Interviewer: The target is a polyhydroxyalkanoic acid system protein from Burkholderiales: MTDIRITRSHGLPPEQARSAAQKMADRMVSEFDMKTQWNGDVLAFERSGVSGTLALRENEAQVEVKLDFLFKAFASTLEEKIARNMDKAFGIPA

The starting binder is an antibody Fv, with a heavy chain (HC) and a light chain (LC): VH: EVQLVQSGAEVKKPGSSVKVSCKASGGNMKHVLISWVRQAPGQGLEWMGVINVNDGDANYAQKFQGRVTITADESTSTAYMELSSLRSEDTAVYYCARITGLFEELSLVFYWGQGTLVTVSS VL: NFMLTQPHSVSESPGKTVTISCTRSSGSITRNYVQWYQQRPGSAPTTVIYDNSKRPSGVPDRFSGSIDSSSNSASLTISGLKTEDEADYYCQSYDSSVDRAVFGGGTKLTVL

Predicted starting complex, target first:
Amino acid sequence: MTDIRITRSHGLPPEQARSAAQKMADRMVSEFDMKTQWNGDVLAFERSGVSGTLALRENEAQVEVKLDFLFKAFASTLEEKIARNMDKAFGIPA
Amino acid sequence: EVQLVQSGAEVKKPGSSVKVSCKASGGNMKHVLISWVRQAPGQGLEWMGVINVNDGDANYAQKFQGRVTITADESTSTAYMELSSLRSEDTAVYYCARITGLFEELSLVFYWGQGTLVTVSS
Amino acid sequence: NFMLTQPHSVSESPGKTVTISCTRSSGSITRNYVQWYQQRPGSAPTTVIYDNSKRPSGVPDRFSGSIDSSSNSASLTISGLKTEDEADYYCQSYDSSVDRAVFGGGTKLTVL
Repeated sequence: MTDIRITRSHGLPPEQARSAAQKMADRMVSEFDMKTQWNGDVLAFERSGVSGTLALRENEAQVEVKLDFLFKAFASTLEEKIARNMDKAFGIPA
Repeated sequence: EVQLVQSGAEVKKPGSSVKVSCKASGGNMKHVLISWVRQAPGQGLEWMGVINVNDGDANYAQKFQGRVTITADESTSTAYMELSSLRSEDTAVYYCARITGLFEELSLVFYWGQGTLVTVSS
Repeated sequence: NFMLTQPHSVSESPGKTVTISCTRSSGSITRNYVQWYQQRPGSAPTTVIYDNSKRPSGVPDRFSGSIDSSSNSASLTISGLKTEDEADYYCQSYDSSVDRAVFGGGTKLTVL
């Protein structure tokens, strides 16, 4: 079950989309102390109480996040921060 | 600033119930998560359960299932802990603790209420 | 389910350094972040360390927290001990498999 789901369309070639996702991953590591791992075109994120994925597709990127009970109260605020990082990384105006 | 104010001390007889309140204020009031922890005299901290005040979703420690009910009133930002079938070993200070986020770090910080002494005596 | 085990008491002289341990009985200490609370007599607990090693605003930097995966434990270290540090200290973690908080048994710190 997913607590946060964010989808964004992009017009990036595959290499540029991969680079944007890596830039987002680097921000998630530095800002949130997350560990990241690629599996094909899916980038997994995790830390204590928070886990999720960024899936790259031809014309879109999708983030899904699952939250432990303690973090669910803050889901809307966390979603805003993730969406902002995603928009910055993929060059998508809000 | 984050503040928690609990209801006053209570003296109860065995077999009765007690309902302690915890009013939250300050910080982001759209995200109010309240945990209940008790401390018997001379003993350590014992977790009882947690509630999200905004949606009423609660989790309980297994030891207290069936005897504790944790509820909330979102309109007053108040959580309640009711413990039934009281026994002398339920004599303790009952704390509420608010969990709030430091969102720049995706971190949760606990702020504690002043505590409510419940004395169960025969 | 896991337990967090702390020594019952520790003592040390003013100005010295003390370390309080918190050992997790099953599963890795690295799986769930550890918090530390200070409780002075007659007072409510206060947070001195969260997320293993971070300090809330207002907590002096002589308080530090760490994790040791080889001993499966967390530690609270207090340097430059002051008499005001005399208190009970509790570690706490979260068992996400059952969505429940777990507290250590507490450690009484005496500053001699």

Where do they meet?

Designer: At a helical, largely hydrophobic patch formed by the target's Phe69, Leu70, Phe71, Ala73 and Phe74. Around it lie Phe32, Leu78 and polar residues including Asp33, Arg47, Ser48, Asp68, Thr77 and Lys81. Binder residues always carry HC or LC here, and numbering is sequential along each chain. All structures and outcomes are computed predictions, untested by experiment.

Interviewer: What happens with HC F103K and LC R31I together?

Designer: HC Phe103, in CDR-H3, rests against Phe74, Thr77 and Lys81, while LC Arg31, in CDR-L1, grazes Ser48. The mutant ranks about level with the parent, our best design so far, which stays. The lysine finds no steady partner, the isoleucine still grazes Ser48, and HC Glu105 loses its backbone hydrogen bond to Arg47. The aromatic ring appears dispensable.

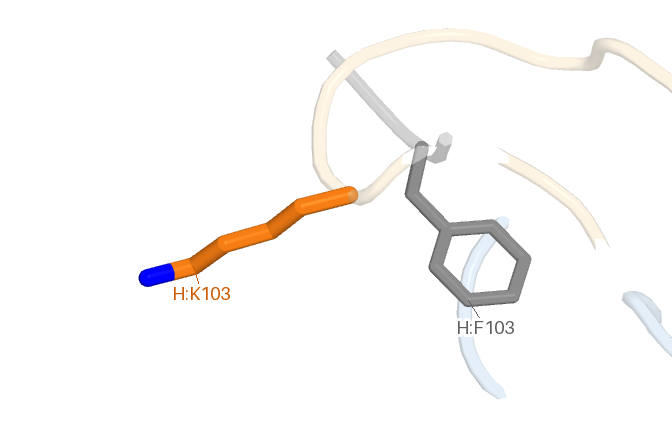
HC F103K, with the old binder overlaid on the new pose; close-ups show old side chains in gray, new ones in orange and target residues in blue, though none is near enough here. The close-ups each come from a single predicted structure, whose polar contacts are dashed; the text follows the consensus of the predictions, so the two can differ.

Interviewer: And LC Y33K?

Designer: LC Tyr33, in CDR-L1, hydrogen-bonds to Asp33, lies against Arg47 and Ser48, and has a backbone hydrogen bond with Ser48. Predicted binding is essentially unchanged, so the parent stays. The lysine touches Ser48 and forms a salt bridge with Asp33, but repulsion from nearby Arg47 may cancel that benefit.

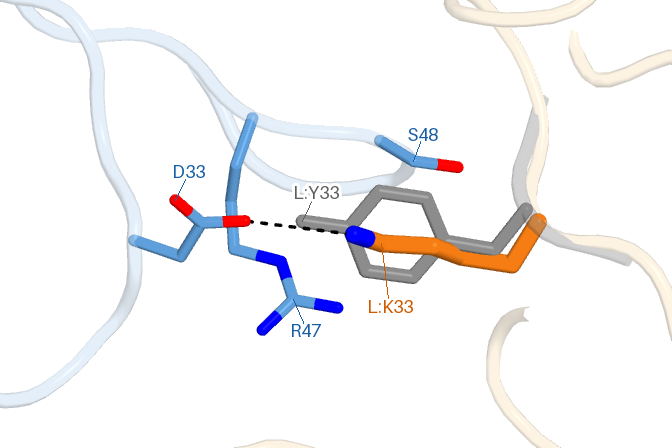
LC Y33K with target Asp33, Arg47 and Ser48.

Interviewer: What about HC D57K with HC A58Y?

Designer: Both sit in CDR-H2, where HC Asp57 leans on Phe69 and HC Ala58 brushes it. The ranking hardly moves, and neither swap is kept. The new residues meet Phe69 much as before, although HC Glu105 loses its backbone bond to Arg47. This edge seems tolerant of charge and size.

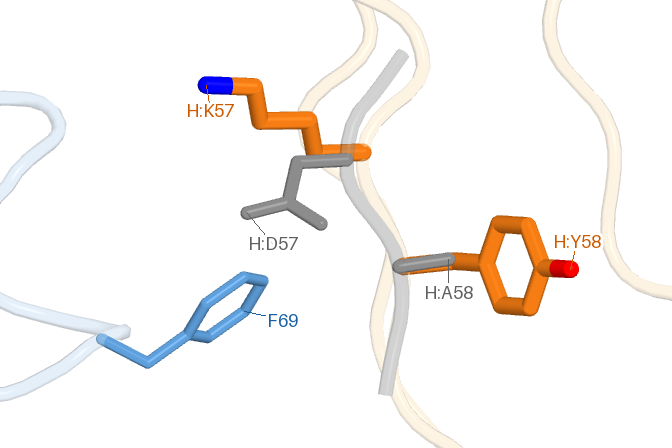
HC D57K and HC A58Y beside target Phe69.

Interviewer: How does HC L106E fare?

Designer: HC Leu106, in CDR-H3, nestles among Phe32, Arg47, Phe71 and Leu78, with a backbone hydrogen bond to Arg47. The swap is predicted to destabilize the complex and is dropped. Glutamate holds no steady contact, probably because burying a charge there is costly. Its neighbors rearrange too: HC Leu102 and HC Phe103 gain hydrophobic contacts, while HC Leu108 leaves Leu70 and HC Glu105 loses its bond to Arg47.

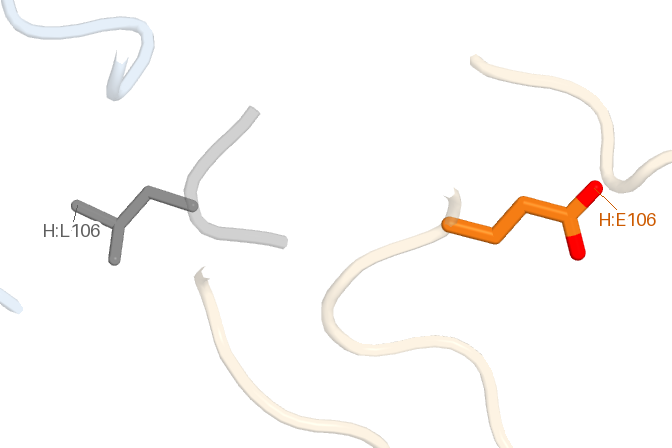
HC L106E, with the old binder overlaid on the new pose and no target residue near enough to draw.

Interviewer: And HC F103E?

Designer: This again replaces the ring lying against Phe74, Thr77 and Lys81. The mutant ranks higher and becomes the parent. Glutamate still touches Phe74 and Thr77. Since the mutant carrying lysine here gains nothing, a negative charge may suit the surroundings of Lys81, though no salt bridge appears.

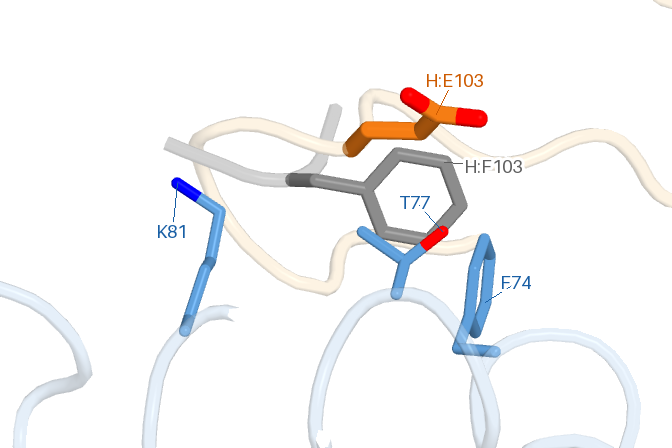
HC F103E with target Phe74, Thr77 and Lys81.

Interviewer: What do LC N32G and LC Y94F do?

Designer: LC Asn32, in CDR-L1, lightly touches Ser48 and Asp68, and LC Tyr94, in CDR-L3, sits against Leu70. Predicted binding is weaker, so the parent stays. Phenylalanine keeps the Leu70 contact, and glycine grazes only Ser48. The backbone bond with Ser48 passes from LC Tyr33 to LC Arg31, HC Asn59 leaves Phe69, and LC Ser96 loses its hydrogen bond to Asp68. Glycine may loosen the loop, but either swap could be responsible.

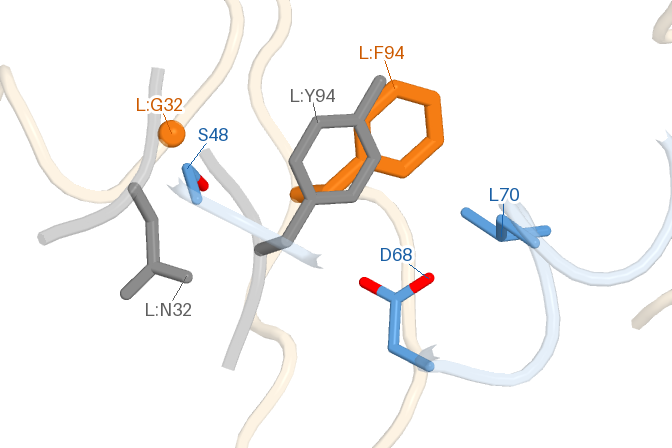
LC N32G and LC Y94F with target Ser48, Asp68 and Leu70.

Interviewer: What about LC S96G?

Designer: LC Ser96, in CDR-L3, supplies that hydrogen bond to Asp68. By the model, this mutant is about as likely to bind as the parent, which is retained. Glycine merely brushes Asp68, suggesting that the bond contributes little.

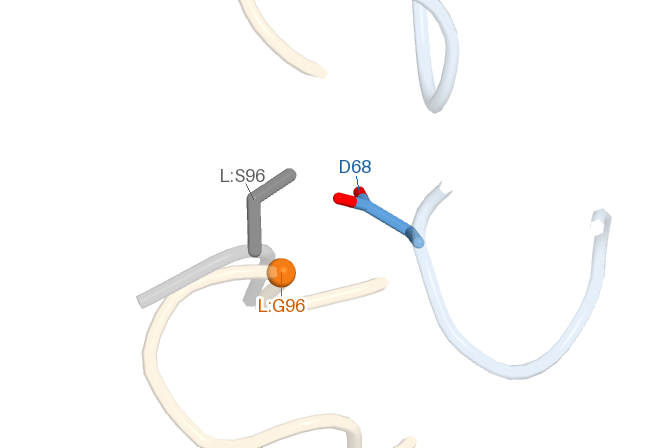
LC S96G beside target Asp68.

Interviewer: And HC E105T with HC F110Y?

Designer: In CDR-H3, HC Glu105 has its backbone bond to Arg47, while HC Phe110 has no lasting target contact. The pair is predicted to stabilize the complex, and both swaps carry forward. Threonine preserves the backbone bond, tyrosine just reaches Leu70, and HC Glu103 gains a hydrogen bond to Thr77. Removing a negative charge near the target's Glu31 might help, but neither swap is seen alone.

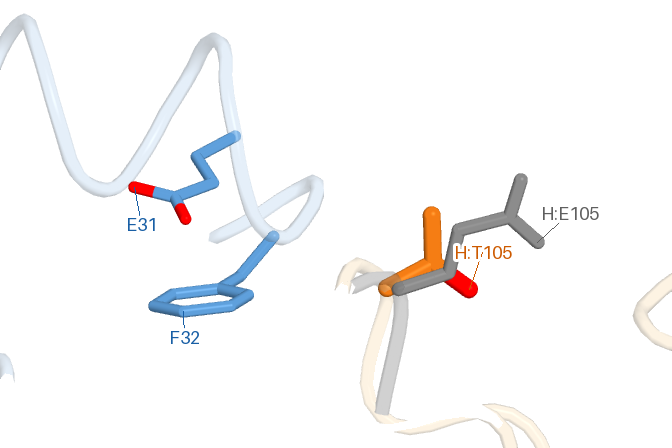
HC E105T with target Glu31 and Phe32.

Interviewer: How about HC L106Y with LC D99L?

Designer: In this parent, HC Leu106 contacts Phe32, Phe74 and Leu78 and keeps its backbone bond to Arg47. LC Asp99, in CDR-L3, rests on Phe69 and hydrogen-bonds to its backbone, close to the like-charged Asp68. The mutant ranks far lower and is discarded. The model cannot place the binder with confidence, so new contacts cannot be read. Tyrosine may be too bulky, and leucine cannot make a side-chain hydrogen bond, but their effects are inseparable here.

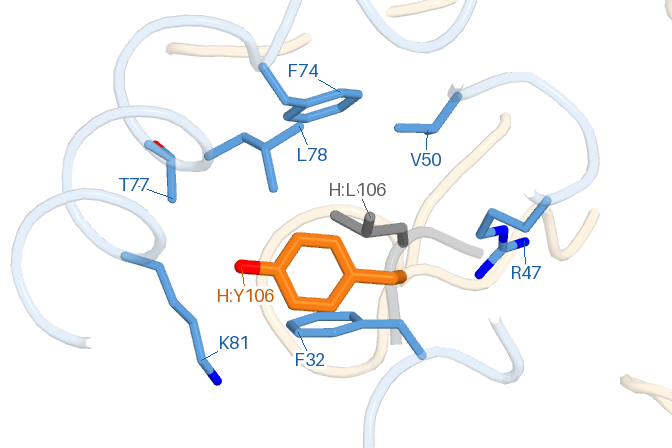
HC L106Y with target residues including Phe32, Arg47, Phe74 and Leu78.

Interviewer: What comes of HC L33I and HC V50Y?

Designer: HC Leu33, in CDR-H1, touches Leu70, and HC Val50, in CDR-H2, touches Phe69 and Leu70. By the model, the mutant is less likely to bind, so the parent stands. The new side chains have the same partners, which leaves the drop unexplained by contacts. Crowding is one possibility.

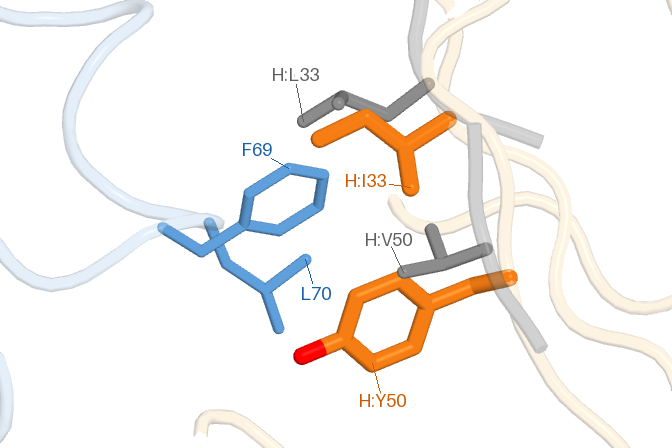
HC L33I and HC V50Y with target Phe69 and Leu70.

Interviewer: And HC K30R?

Designer: HC Lys30, in CDR-H1, has no steady partner on the target in this parent. Predicted binding stays about the same, and the swap is left behind. Arginine only skims Ala73, so exchanging these positive side chains probably matters little.

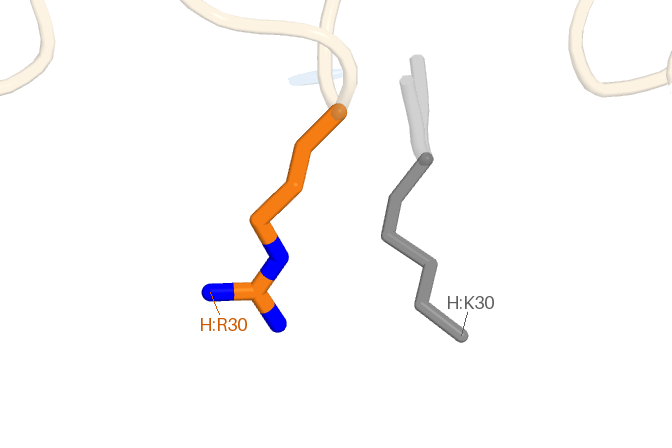
HC K30R, with no target residue near enough to draw.

Interviewer: What does LC Y33A do?

Designer: Here LC Tyr33 hydrogen-bonds to Asp33 and meets Ser48 through both packing and a backbone bond. The mutant ranks alongside the parent without replacing it. Alanine keeps the backbone bond, and HC Leu33 picks up Phe69. The tyrosine side chain apparently adds little.

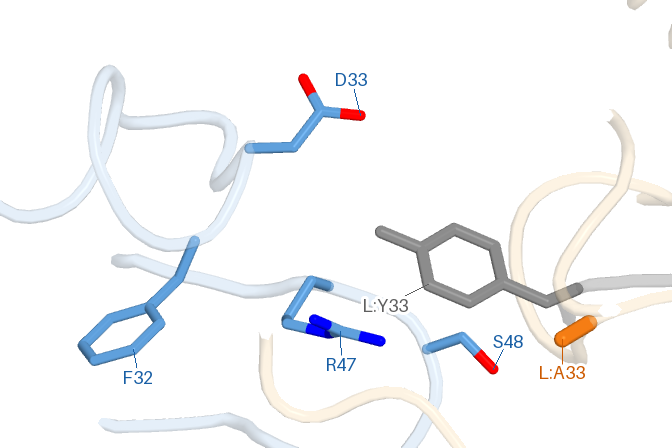
LC Y33A with target Phe32, Asp33, Arg47 and Ser48.

Interviewer: And LC Y33F?

Designer: The starting contacts are the same, with Asp33 and Ser48. There is no real change in rank, and the parent stays. Phenylalanine lies against Arg47 and Ser48 and retains the backbone bond, so the hydroxyl's bond to Asp33 looks expendable.

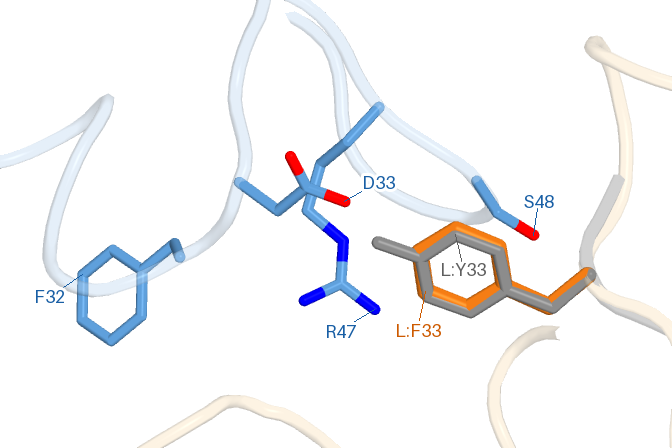
LC Y33F with target Phe32, Asp33, Arg47 and Ser48.

Interviewer: What about HC G101L?

Designer: HC Gly101, in CDR-H3, makes only glancing contact with Phe74. Predicted binding is much stronger, and this mutant becomes the parent. Leucine presses against Phe74, plausibly covering hydrophobic surface that glycine leaves open. Nearby, HC Lys30 gains a salt bridge with Glu80, HC His31 gains a hydrogen bond to Thr77, and HC Leu33 takes over from HC His31 in packing against Ala73. HC Glu103 gives up its Phe74 contact and its hydrogen bond to Thr77.

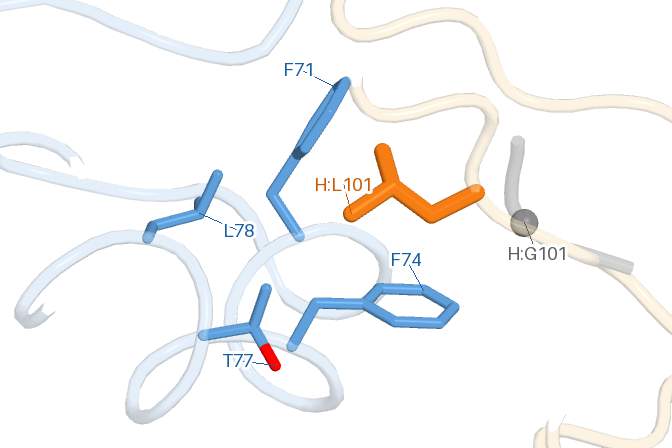
HC G101L with target Phe71, Phe74, Thr77 and Leu78.

Interviewer: And LC Y33L?

Designer: LC Tyr33 has its bonds with Asp33 and Ser48 and lies against Arg47 and Ser48. The predicted stability of the complex is about the same, so tyrosine stays. Leucine keeps only the packing against Ser48, suggesting that even the backbone bond is optional.

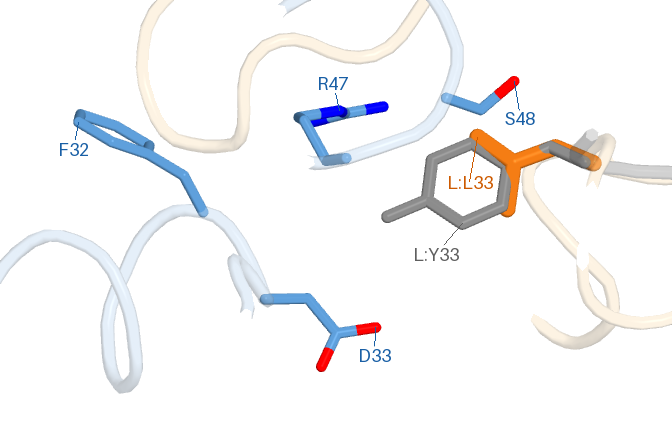
LC Y33L with target Phe32, Asp33, Arg47 and Ser48.

Interviewer: Which design ranks highest overall?

Designer: The one carrying HC G101L, F103E, E105T and F110Y, all in CDR-H3. It ranks far higher than the start, and its interface is predicted with confidence. Its sequence is: VH: EVQLVQSGAEVKKPGSSVKVSCKASGGNMKHVLISWVRQAPGQGLEWMGVINVNDGDANYAQKFQGRVTITADESTSTAYMELSSLRSEDTAVYYCARITLLEETLSLVYYWGQGTLVTVSS VL: NFMLTQPHSVSESPGKTVTISCTRSSGSITRNYVQWYQQRPGSAPTTVIYDNSKRPSGVPDRFSGSIDSSSNSASLTISGLKTEDEADYYCQSYDSSVDRAVFGGGTKLTVL

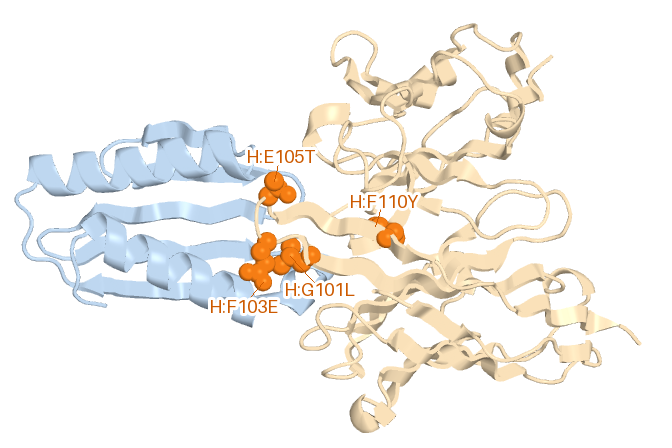
The whole final complex, with the target pale blue, the binder pale orange and side chains that differ from the start as orange spheres.

Interviewer: What does this target want from a binder?

Designer: The predictions favor aliphatic side chains over its hydrophobic patch, most clearly HC Leu101 against Phe74 and HC Leu106 beside Phe32. HC Leu33, HC Val50, HC Ile99 and HC Leu108 complete the cover around Leu70. At the rim, they favor glutamate at HC 103 and, taken as a pair, threonine at HC 105 and tyrosine at HC 110, with the CDR-H3 backbone bonded to Arg47. LC 33 accepts varied side chains, and the hydrogen bond from LC 96 seems optional.

They argue against glutamate at HC 106, and against the pairs HC L106Y with LC D99L, HC L33I with HC V50Y, and LC N32G with LC Y94F.